The binder, a nanobody, covered a patch of a bacterial integron gene cassette protein where exposed strands met several loops, presenting hydrophobic side chains among charged ones. Nothing was measured experimentally; all structures and binding effects were computational predictions.

Target sequence: MSQLHSIPFRPLGILKTVLESLGYQVTDCYEDLVFIEHNAFLLRMEEKGEEVSLFFNTESEPDKRAGITEALISAGNQHRLTISRLGTYRLTPNEGDNSLSLEFRENEM

Starting nanobody sequence: QVQLVESGGGLVQAGGSLRLSCAASGFTVGSYFMAWYRQAPGKEREWVAAIWANSDDTKYADSVKGRFTISRDNAKNTVYLQMNSLKPEDTAVYYCYVLTPNSYWGQGTQVTVSA

The two are predicted to dock like this:
């Protein structure tokens, strides 16, 4: 029988390969979050290594989101990752300094 | 090139009003997150008001809620900060900000509120 290796917890290397195959450059990784250049979306690596959630920046072009989703799902599947569009996020100013926080809105399709 | 040019600052008595303008070039104002920040002497720069590309979404720091209003005029490619009921603690340099792929800041405009 074929010996298949499980996808590791937080498979950043695999996810980088998927993103780069589509022309996206990873700019930062913080814990479970993966950021790309131009900030159109981010990816969240879930508890199961094969599961990845997709969130679109509320500032991204809405008419491009479906095409990006389809490309990510297809490229992810080729690397045994299940990428699911789960919602949106926005960058929100913090009081008291000039930093920004992430605000997620799940179940937005 | 992205540029932000603030104007409208000055000296005003407590309880007075000022309207700051941020003239933008190199991008379309309605397409990006924009904000006003301020920096008082000896303090860190702090957020004041924000407006998202969605014209119905604005947010304010607690210290200015009910007194300040952020808005934009897409035809003039300009963002505004209407400041009412000004207090001496509003004295600061006010900066316009845009987040495109990168962060860009204006040069700032001084607001001084005398007692």
């Amino acid at each position: 029988m074929s010996q298949l290796h499980s996808i590791p917890f937080r498979p950043l290397g695999i996810l980088k390969t998927v993103l780069e195959s589509l022309g996206y450059q990873v700019t930062d990784c913080y814990e479970d979050l993966v950021f790309i250049e131009h900030n159109a979306f981010l990816l969240r690596m879930e508890e199961k290594g094969e599961e990845v959630s997709l969130f679109f920046n509320t500032e991204s072009e809405p008419d491009k989101r479906a095409g990006i989703t389809e490309a990510l799902i297809s490229a992810g599947n080729q690397h045994r990752l299940t990428i699911s569009r789960l919602g949106t996020y926005r960058l929100t100013p913090n009081e008291g300094d000039n930093s920004l926080s992430l605000e997620f809105r799940e179940n937005e399709m | 090139q992205v540029q932000l040019v603030e104007s409208g600052g000055g000296l005003v008595q407590a309880g007075g009003s000022l309207r700051l303008s941020c003239a933008a070039s190199g991008f379309t104002v309605g397409s990006y997150f924009m904000a006003w920040y301020r920096q008082a002497p000896g303090k860190e720069r702090e957020w004041v008001a924000a407006i998202w590309a969605n014209s119905d979404d604005t947010k304010y720091a607690d210290s200015v809620k009910g007194r300040f209003t952020i808005s934009r005029d897409n035809a003039k490619n300009t963002v505004y900060l209407q400041m009412n009921s000004l207090k001496p603690e509003d004295t600061a340099v006010y900066y316009c900000y845009v987040l495109t792929p990168n962060s860009y800041w204006g040069q700032g405009t001084q607001v001084t509120v005398s007692a």

Residues were numbered sequentially along each chain, without antibody numbering. At the start, binder W52 in CDR2 lay against target R90, T92 and P93 and hydrogen-bonded to the backbone of target L91. Binder F33, W47 and A50 also met target P93, binder D57 formed a salt bridge with target R90, and CDR3 reached target H38 and L91. Each design was compared with the best one so far, termed the parent.

The P101D variant was predicted to associate with the target more readily than the starting nanobody, and it became the parent. In CDR3, both proline and aspartate packed against target H38. An aspartate can accept a hydrogen bond from histidine and leaves the backbone freer than proline does, but the unchanged contact did not establish a reason for the gain.

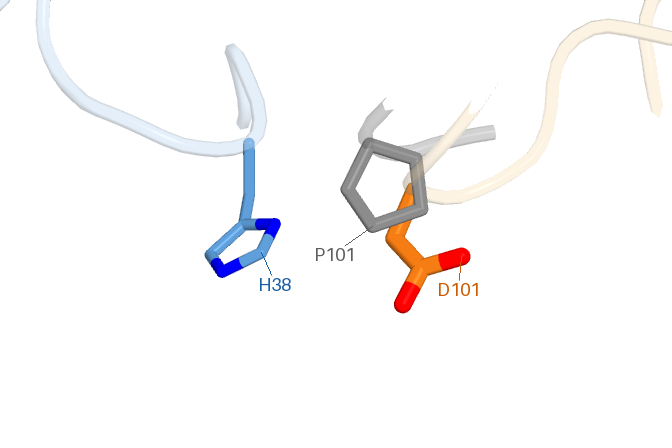
P101D beside target H38, with the old side chain in gray, the new one in orange and target residues in blue. Here and below, any dashes link polar atoms that lie close in one sampled model; a bond that most other predictions lack is treated as absent in the text.

In the Y32D/D101S variant, the modelled hold on the target was about the same, and the parent was kept. Binder position 32 in CDR1 only grazed target E59 as either tyrosine or aspartate, while S101 rested on target H38 as D101 had. Both swaps may have been neutral, or their effects may have cancelled.

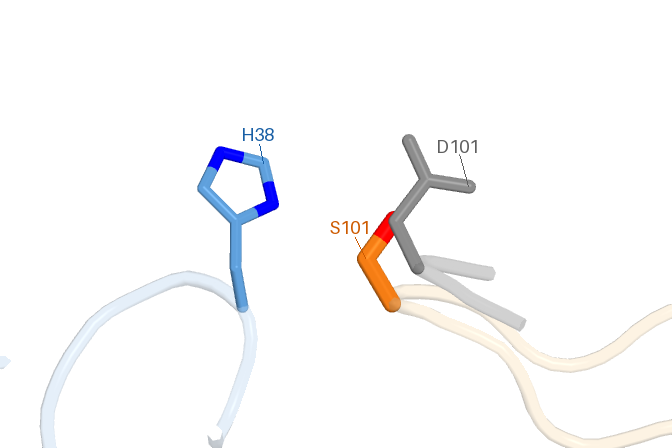
The D101S swap next to target H38.

There was reason to expect that W52Q would make binding far weaker, and it was dropped. In the parent, the tryptophan contacted target E59, R90, T92 and P93 and hydrogen-bonded to the L91 backbone. The variant could not be placed reliably on the target. Glutamine can donate a hydrogen bond, so the broad, rigid indole surface was probably what it failed to replace.

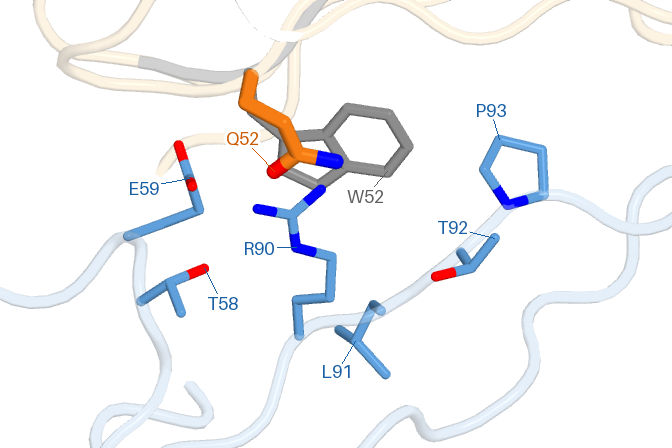
W52Q laid onto the parent's pose, near target T58, E59 and R90 to P93.

W52E/A53K was predicted to associate far less readily than the parent and was discarded. Binder A53 had only brushed target E59, and a lysine there might in principle have paired with it, as a glutamate at 52 might with target R90. No dependable binding mode emerged, however. Loss of the tryptophan could have been sufficient, although the lysine was not tested separately.

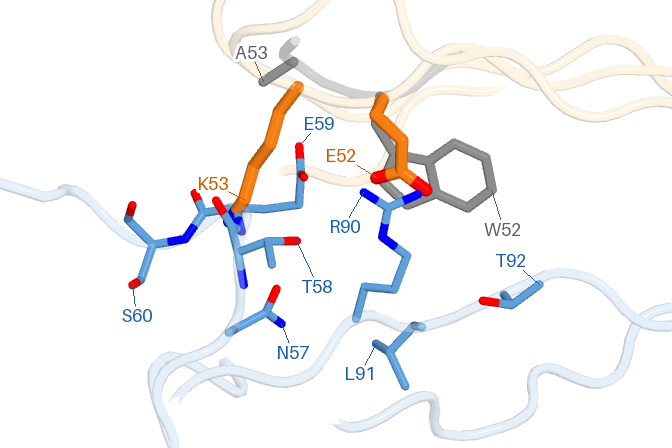
W52E/A53K overlaid on the parent's pose, with target N57 to S60 and R90 to T92.

With Y32K, the binder's computed hold on the target was stronger, and the swap was carried forward. The lysine, like the tyrosine, made only marginal contact with target E59, while binder A53 now packed against that residue. A positive charge near the glutamate may have helped at a distance. The earlier aspartate at 32 had brought no evident penalty, but its accompanying swap prevented a clean test of charge.

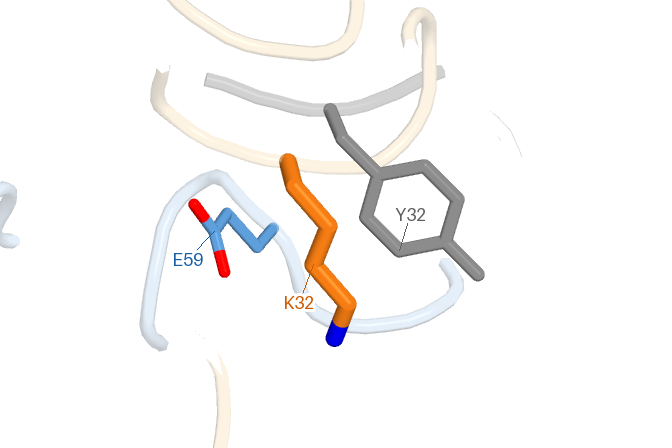
Y32K in the vicinity of target E59.

W52Q/Y97W was expected to weaken binding greatly, and the parent stayed. Binder Y97, at the base of CDR3, had lain just within reach of target L100. The variant had no credible pose in which to assess the larger ring. Since W52Q alone had already produced such a loss, this design showed only that W97 did not compensate for it.

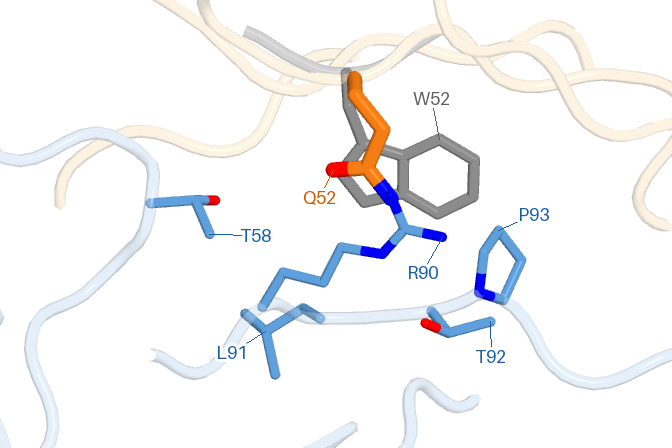
W52Q superimposed on the parent's pose, beside target T58 and R90 to P93.

The N54E variant was modelled as associating less readily than the parent and was not kept. In CDR2, the asparagine had skimmed target T58 and E59. The glutamate packed on T58, made a backbone hydrogen bond with E59 and formed salt bridges with target R90 and R105, but it also brought its charge close to that of E59. Binder F33 and W52 gained contact with E59, whereas L99 left target L91 and D101 lost a hydrogen bond it had by then formed with target H38. In this pose, repulsion and the CDR3 losses may have outweighed the salt bridges.

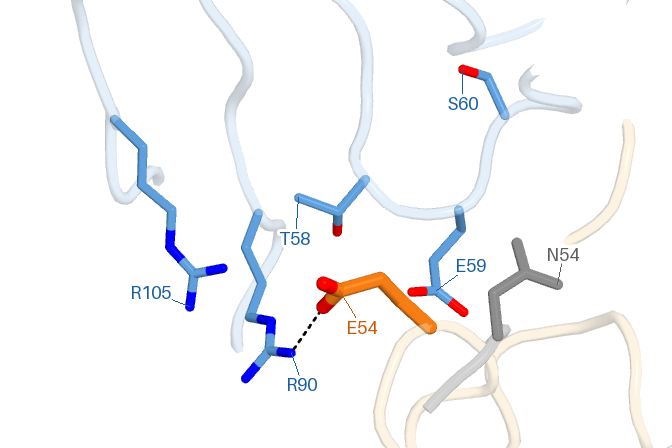
N54E among target T58, E59, S60, R90 and R105.

In the A53R variant, the predicted hold was far weaker, and the swap was rejected. The alanine had simply packed against target E59; the arginine hydrogen-bonded to the backbone of target E59 and S60 and extended to P62. Binder F33 gained contact with E59, but D101 again lost its hydrogen bond to target H38. Accommodating so long a side chain may have shifted the binder, though the contacts did not account for the size of the loss.

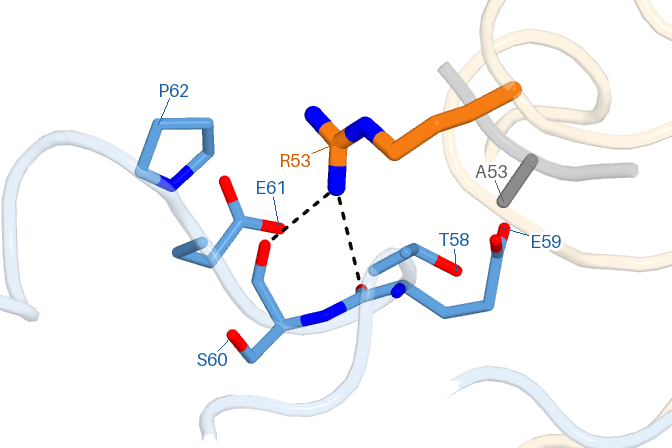
A53R alongside the target segment from T58 to P62.

There was reason to expect much weaker binding from F33Y/W52Y, which was set aside. Binder F33 had packed on target P93 and L100 and made a backbone hydrogen bond with E59, while W52 covered the R90 to P93 stretch. No trustworthy arrangement was found for the variant. Retaining aromatic rings was thus insufficient: a hydroxyl at 33 may have been awkward to bury, or tyrosine may have been a poor match for the indole's shape and backbone bond.

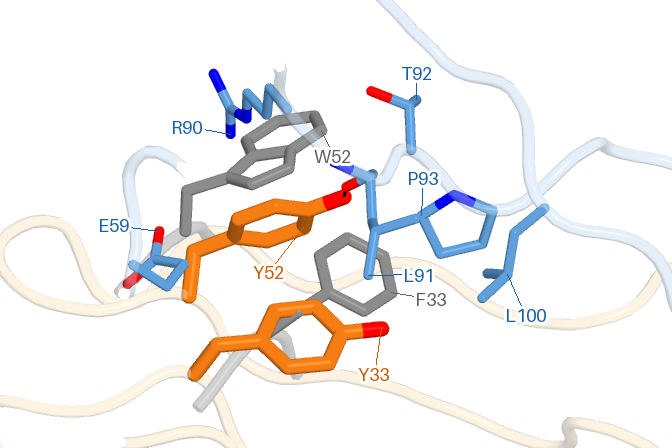
F33Y/W52Y with target E59, R90 to P93 and L100.

A50M/K59F was predicted to associate much less readily, leaving the parent in place. In CDR2, binder A50 had sat against target P93, and binder K59 had made only glancing contact with target T92. The variant's position on the target was uncertain. Methionine may have overfilled the space next to P93, but the phenylalanine could also have been responsible.

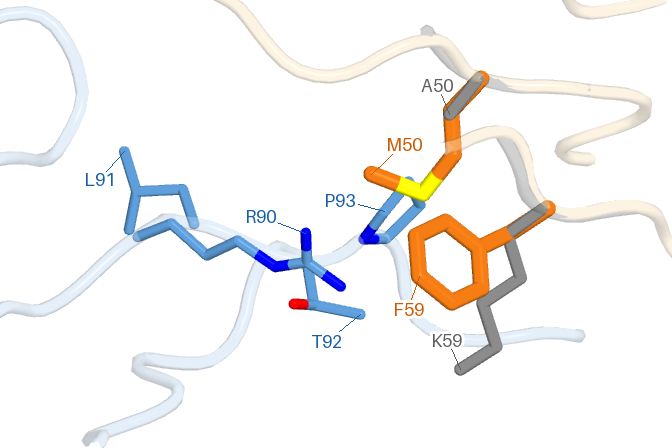
A50M/K59F laid onto the parent's pose, facing target R90 to P93.

In the S31T variant, the computed hold was essentially unchanged, and the swap was not adopted. Serine and threonine at this CDR1 position both lay at the fringe of target E59, so the extra methyl group apparently found nothing to pack against.

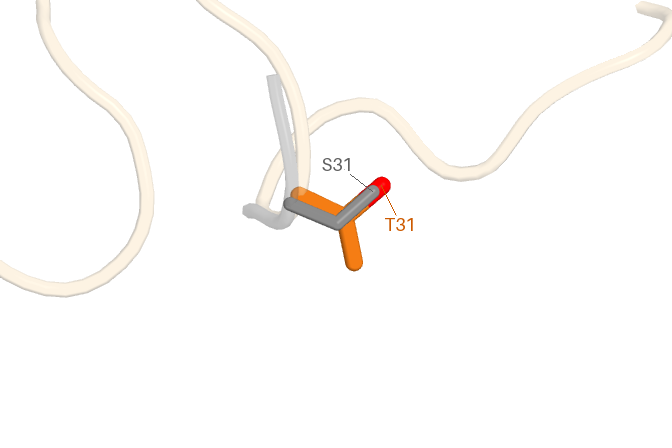
S31T, with no target residue near enough to be drawn.

Y97K was expected to make binding far weaker and was discarded. Although the tyrosine had scarcely contacted target L100, the lysine variant yielded no reliable pose. So light a contact did not explain the loss. The ring may have supported the nanobody's own structure beneath CDR3, or a charge may have been unwelcome near the leucine.

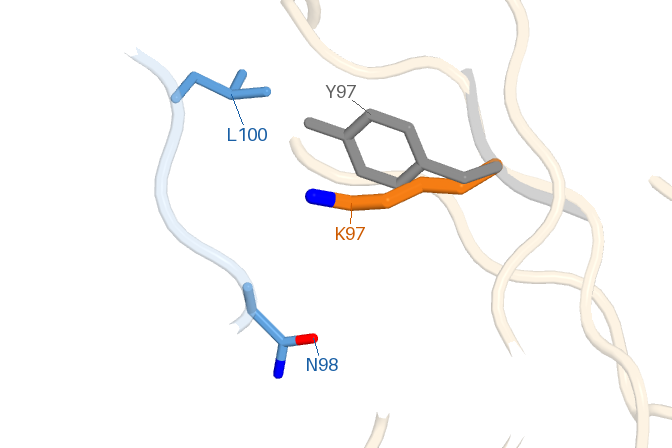
Y97K overlaid on the parent's pose, near target N98 and L100.

The L99K variant was predicted to associate more readily than the parent and replaced it. In CDR3, the lysine packed on target L91 as the leucine had, and binder Y97 settled against target L100. The methylene groups of lysine can preserve a hydrophobic contact while its amine remains in solvent, which may have suited this position.

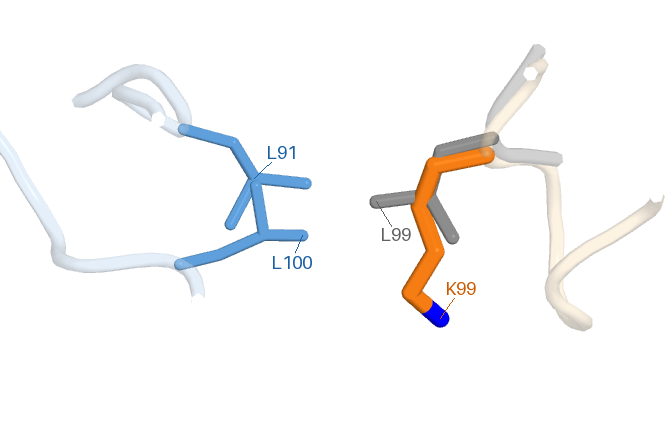
L99K next to target L91 and L100.

With S31P/N54E, the modelled hold on the target was stronger, and this design became the parent. Binder S31 and N54 had been peripheral to target E59 and T58, respectively. P31 now packed on target N57, E59 and S60, while E54 made a backbone hydrogen bond with E59 and packed on E59 and P62, without its earlier arginine salt bridges. Elsewhere, binder F33 gained target L91, R45 gained N98 and W52 gained E59. Lost were a salt bridge that binder K32 had acquired with target E59, and backbone hydrogen bonds from binder F33 to E59 and from W47 to target D97. The binder had apparently reseated itself. N54E alone had been unfavorable, but in a parent lacking K99, so the gain could not be assigned to the proline alone.

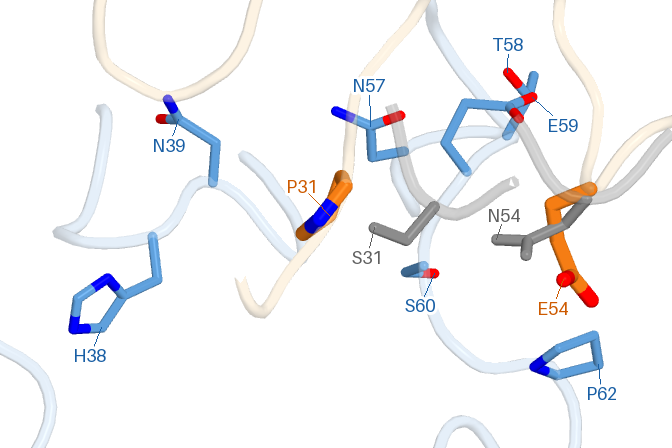
S31P/N54E with the old binder laid onto the new pose, showing target H38, N39, N57 to S60 and P62.

There was reason to expect that D57Y would weaken binding severely, and it was not retained. The swap removed the CDR2 salt bridge to target R90, and the variant could not be positioned with any certainty. Tyrosine can stack on arginine but offers no opposing charge, and its bulk may have added to the problem.

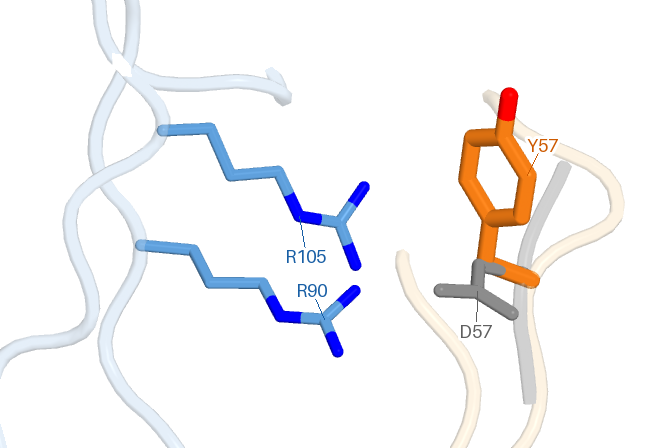
D57Y superimposed on the parent's pose, by target R90 and R105.

The S55V variant was predicted to associate about as readily as the parent, which was kept. In CDR2, valine preserved the serine's packing on target T58 but lost its hydrogen bonding with E59. Binder T100 gained a backbone hydrogen bond with target N39, D101 approached the like-charged target E37, and A61 left target E95. The serine's bonds were either dispensable or offset by these adjustments.

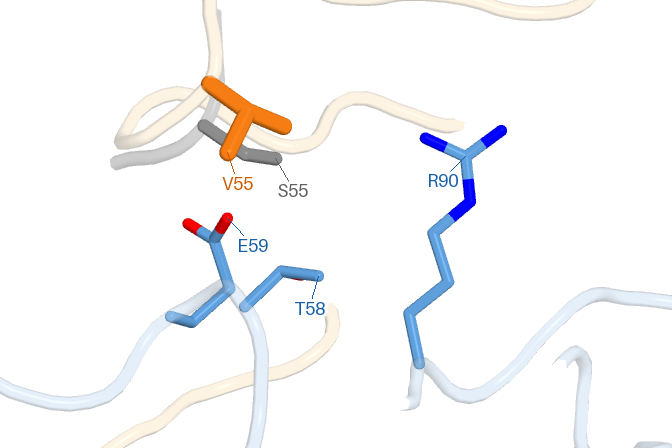
S55V beside target T58, E59 and R90.

The best design overall carried S31P/Y32K/N54E/L99K/P101D. It was predicted to bind far better than the starting nanobody, and its interface was modelled with confidence.

Final nanobody sequence: QVQLVESGGGLVQAGGSLRLSCAASGFTVGPKFMAWYRQAPGKEREWVAAIWAESDDTKYADSVKGRFTISRDNAKNTVYLQMNSLKPEDTAVYYCYVKTDNSYWGQGTQVTVSA

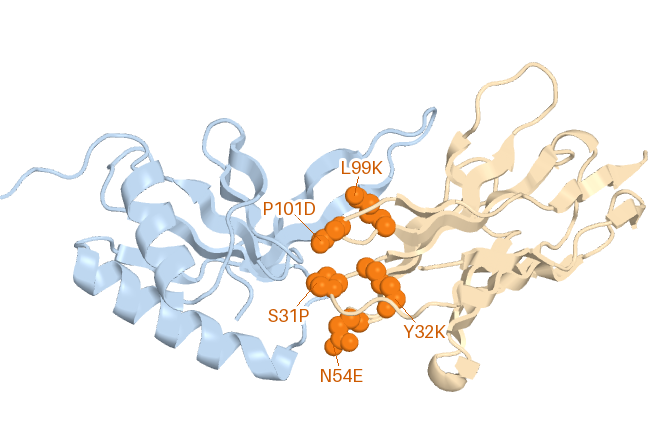
The final complex, with the target in pale blue, the binder in pale orange and side chains differing from the start as orange spheres.

The predictions favored a binder that covered target R90 to P93 with a tryptophan at 52, hydrogen-bonded to the L91 backbone, and paired target R90 with an aspartate at 57. They also favored retaining Y97 and a small alanine at 53. F33 and A50 flanked target P93, although neither was changed alone. Around this core, the preferred side chains were lysine at 32 near target E59, lysine at 99 along target L91 and L100, and aspartate at 101, which ultimately hydrogen-bonded to target H38 and N39. Proline at 31 and glutamate at 54 were favored together against the target N57 to P62 segment, while position 55 tolerated serine or valine. The changes to avoid were replacing W52, exchanging D57 for a neutral ring, putting lysine at 97 and adding bulk at 53 or at 50 and 59 together. New salt bridges and hydrogen bonds did not by themselves signal better predicted binding, particularly when CDR3 contacts were lost alongside them.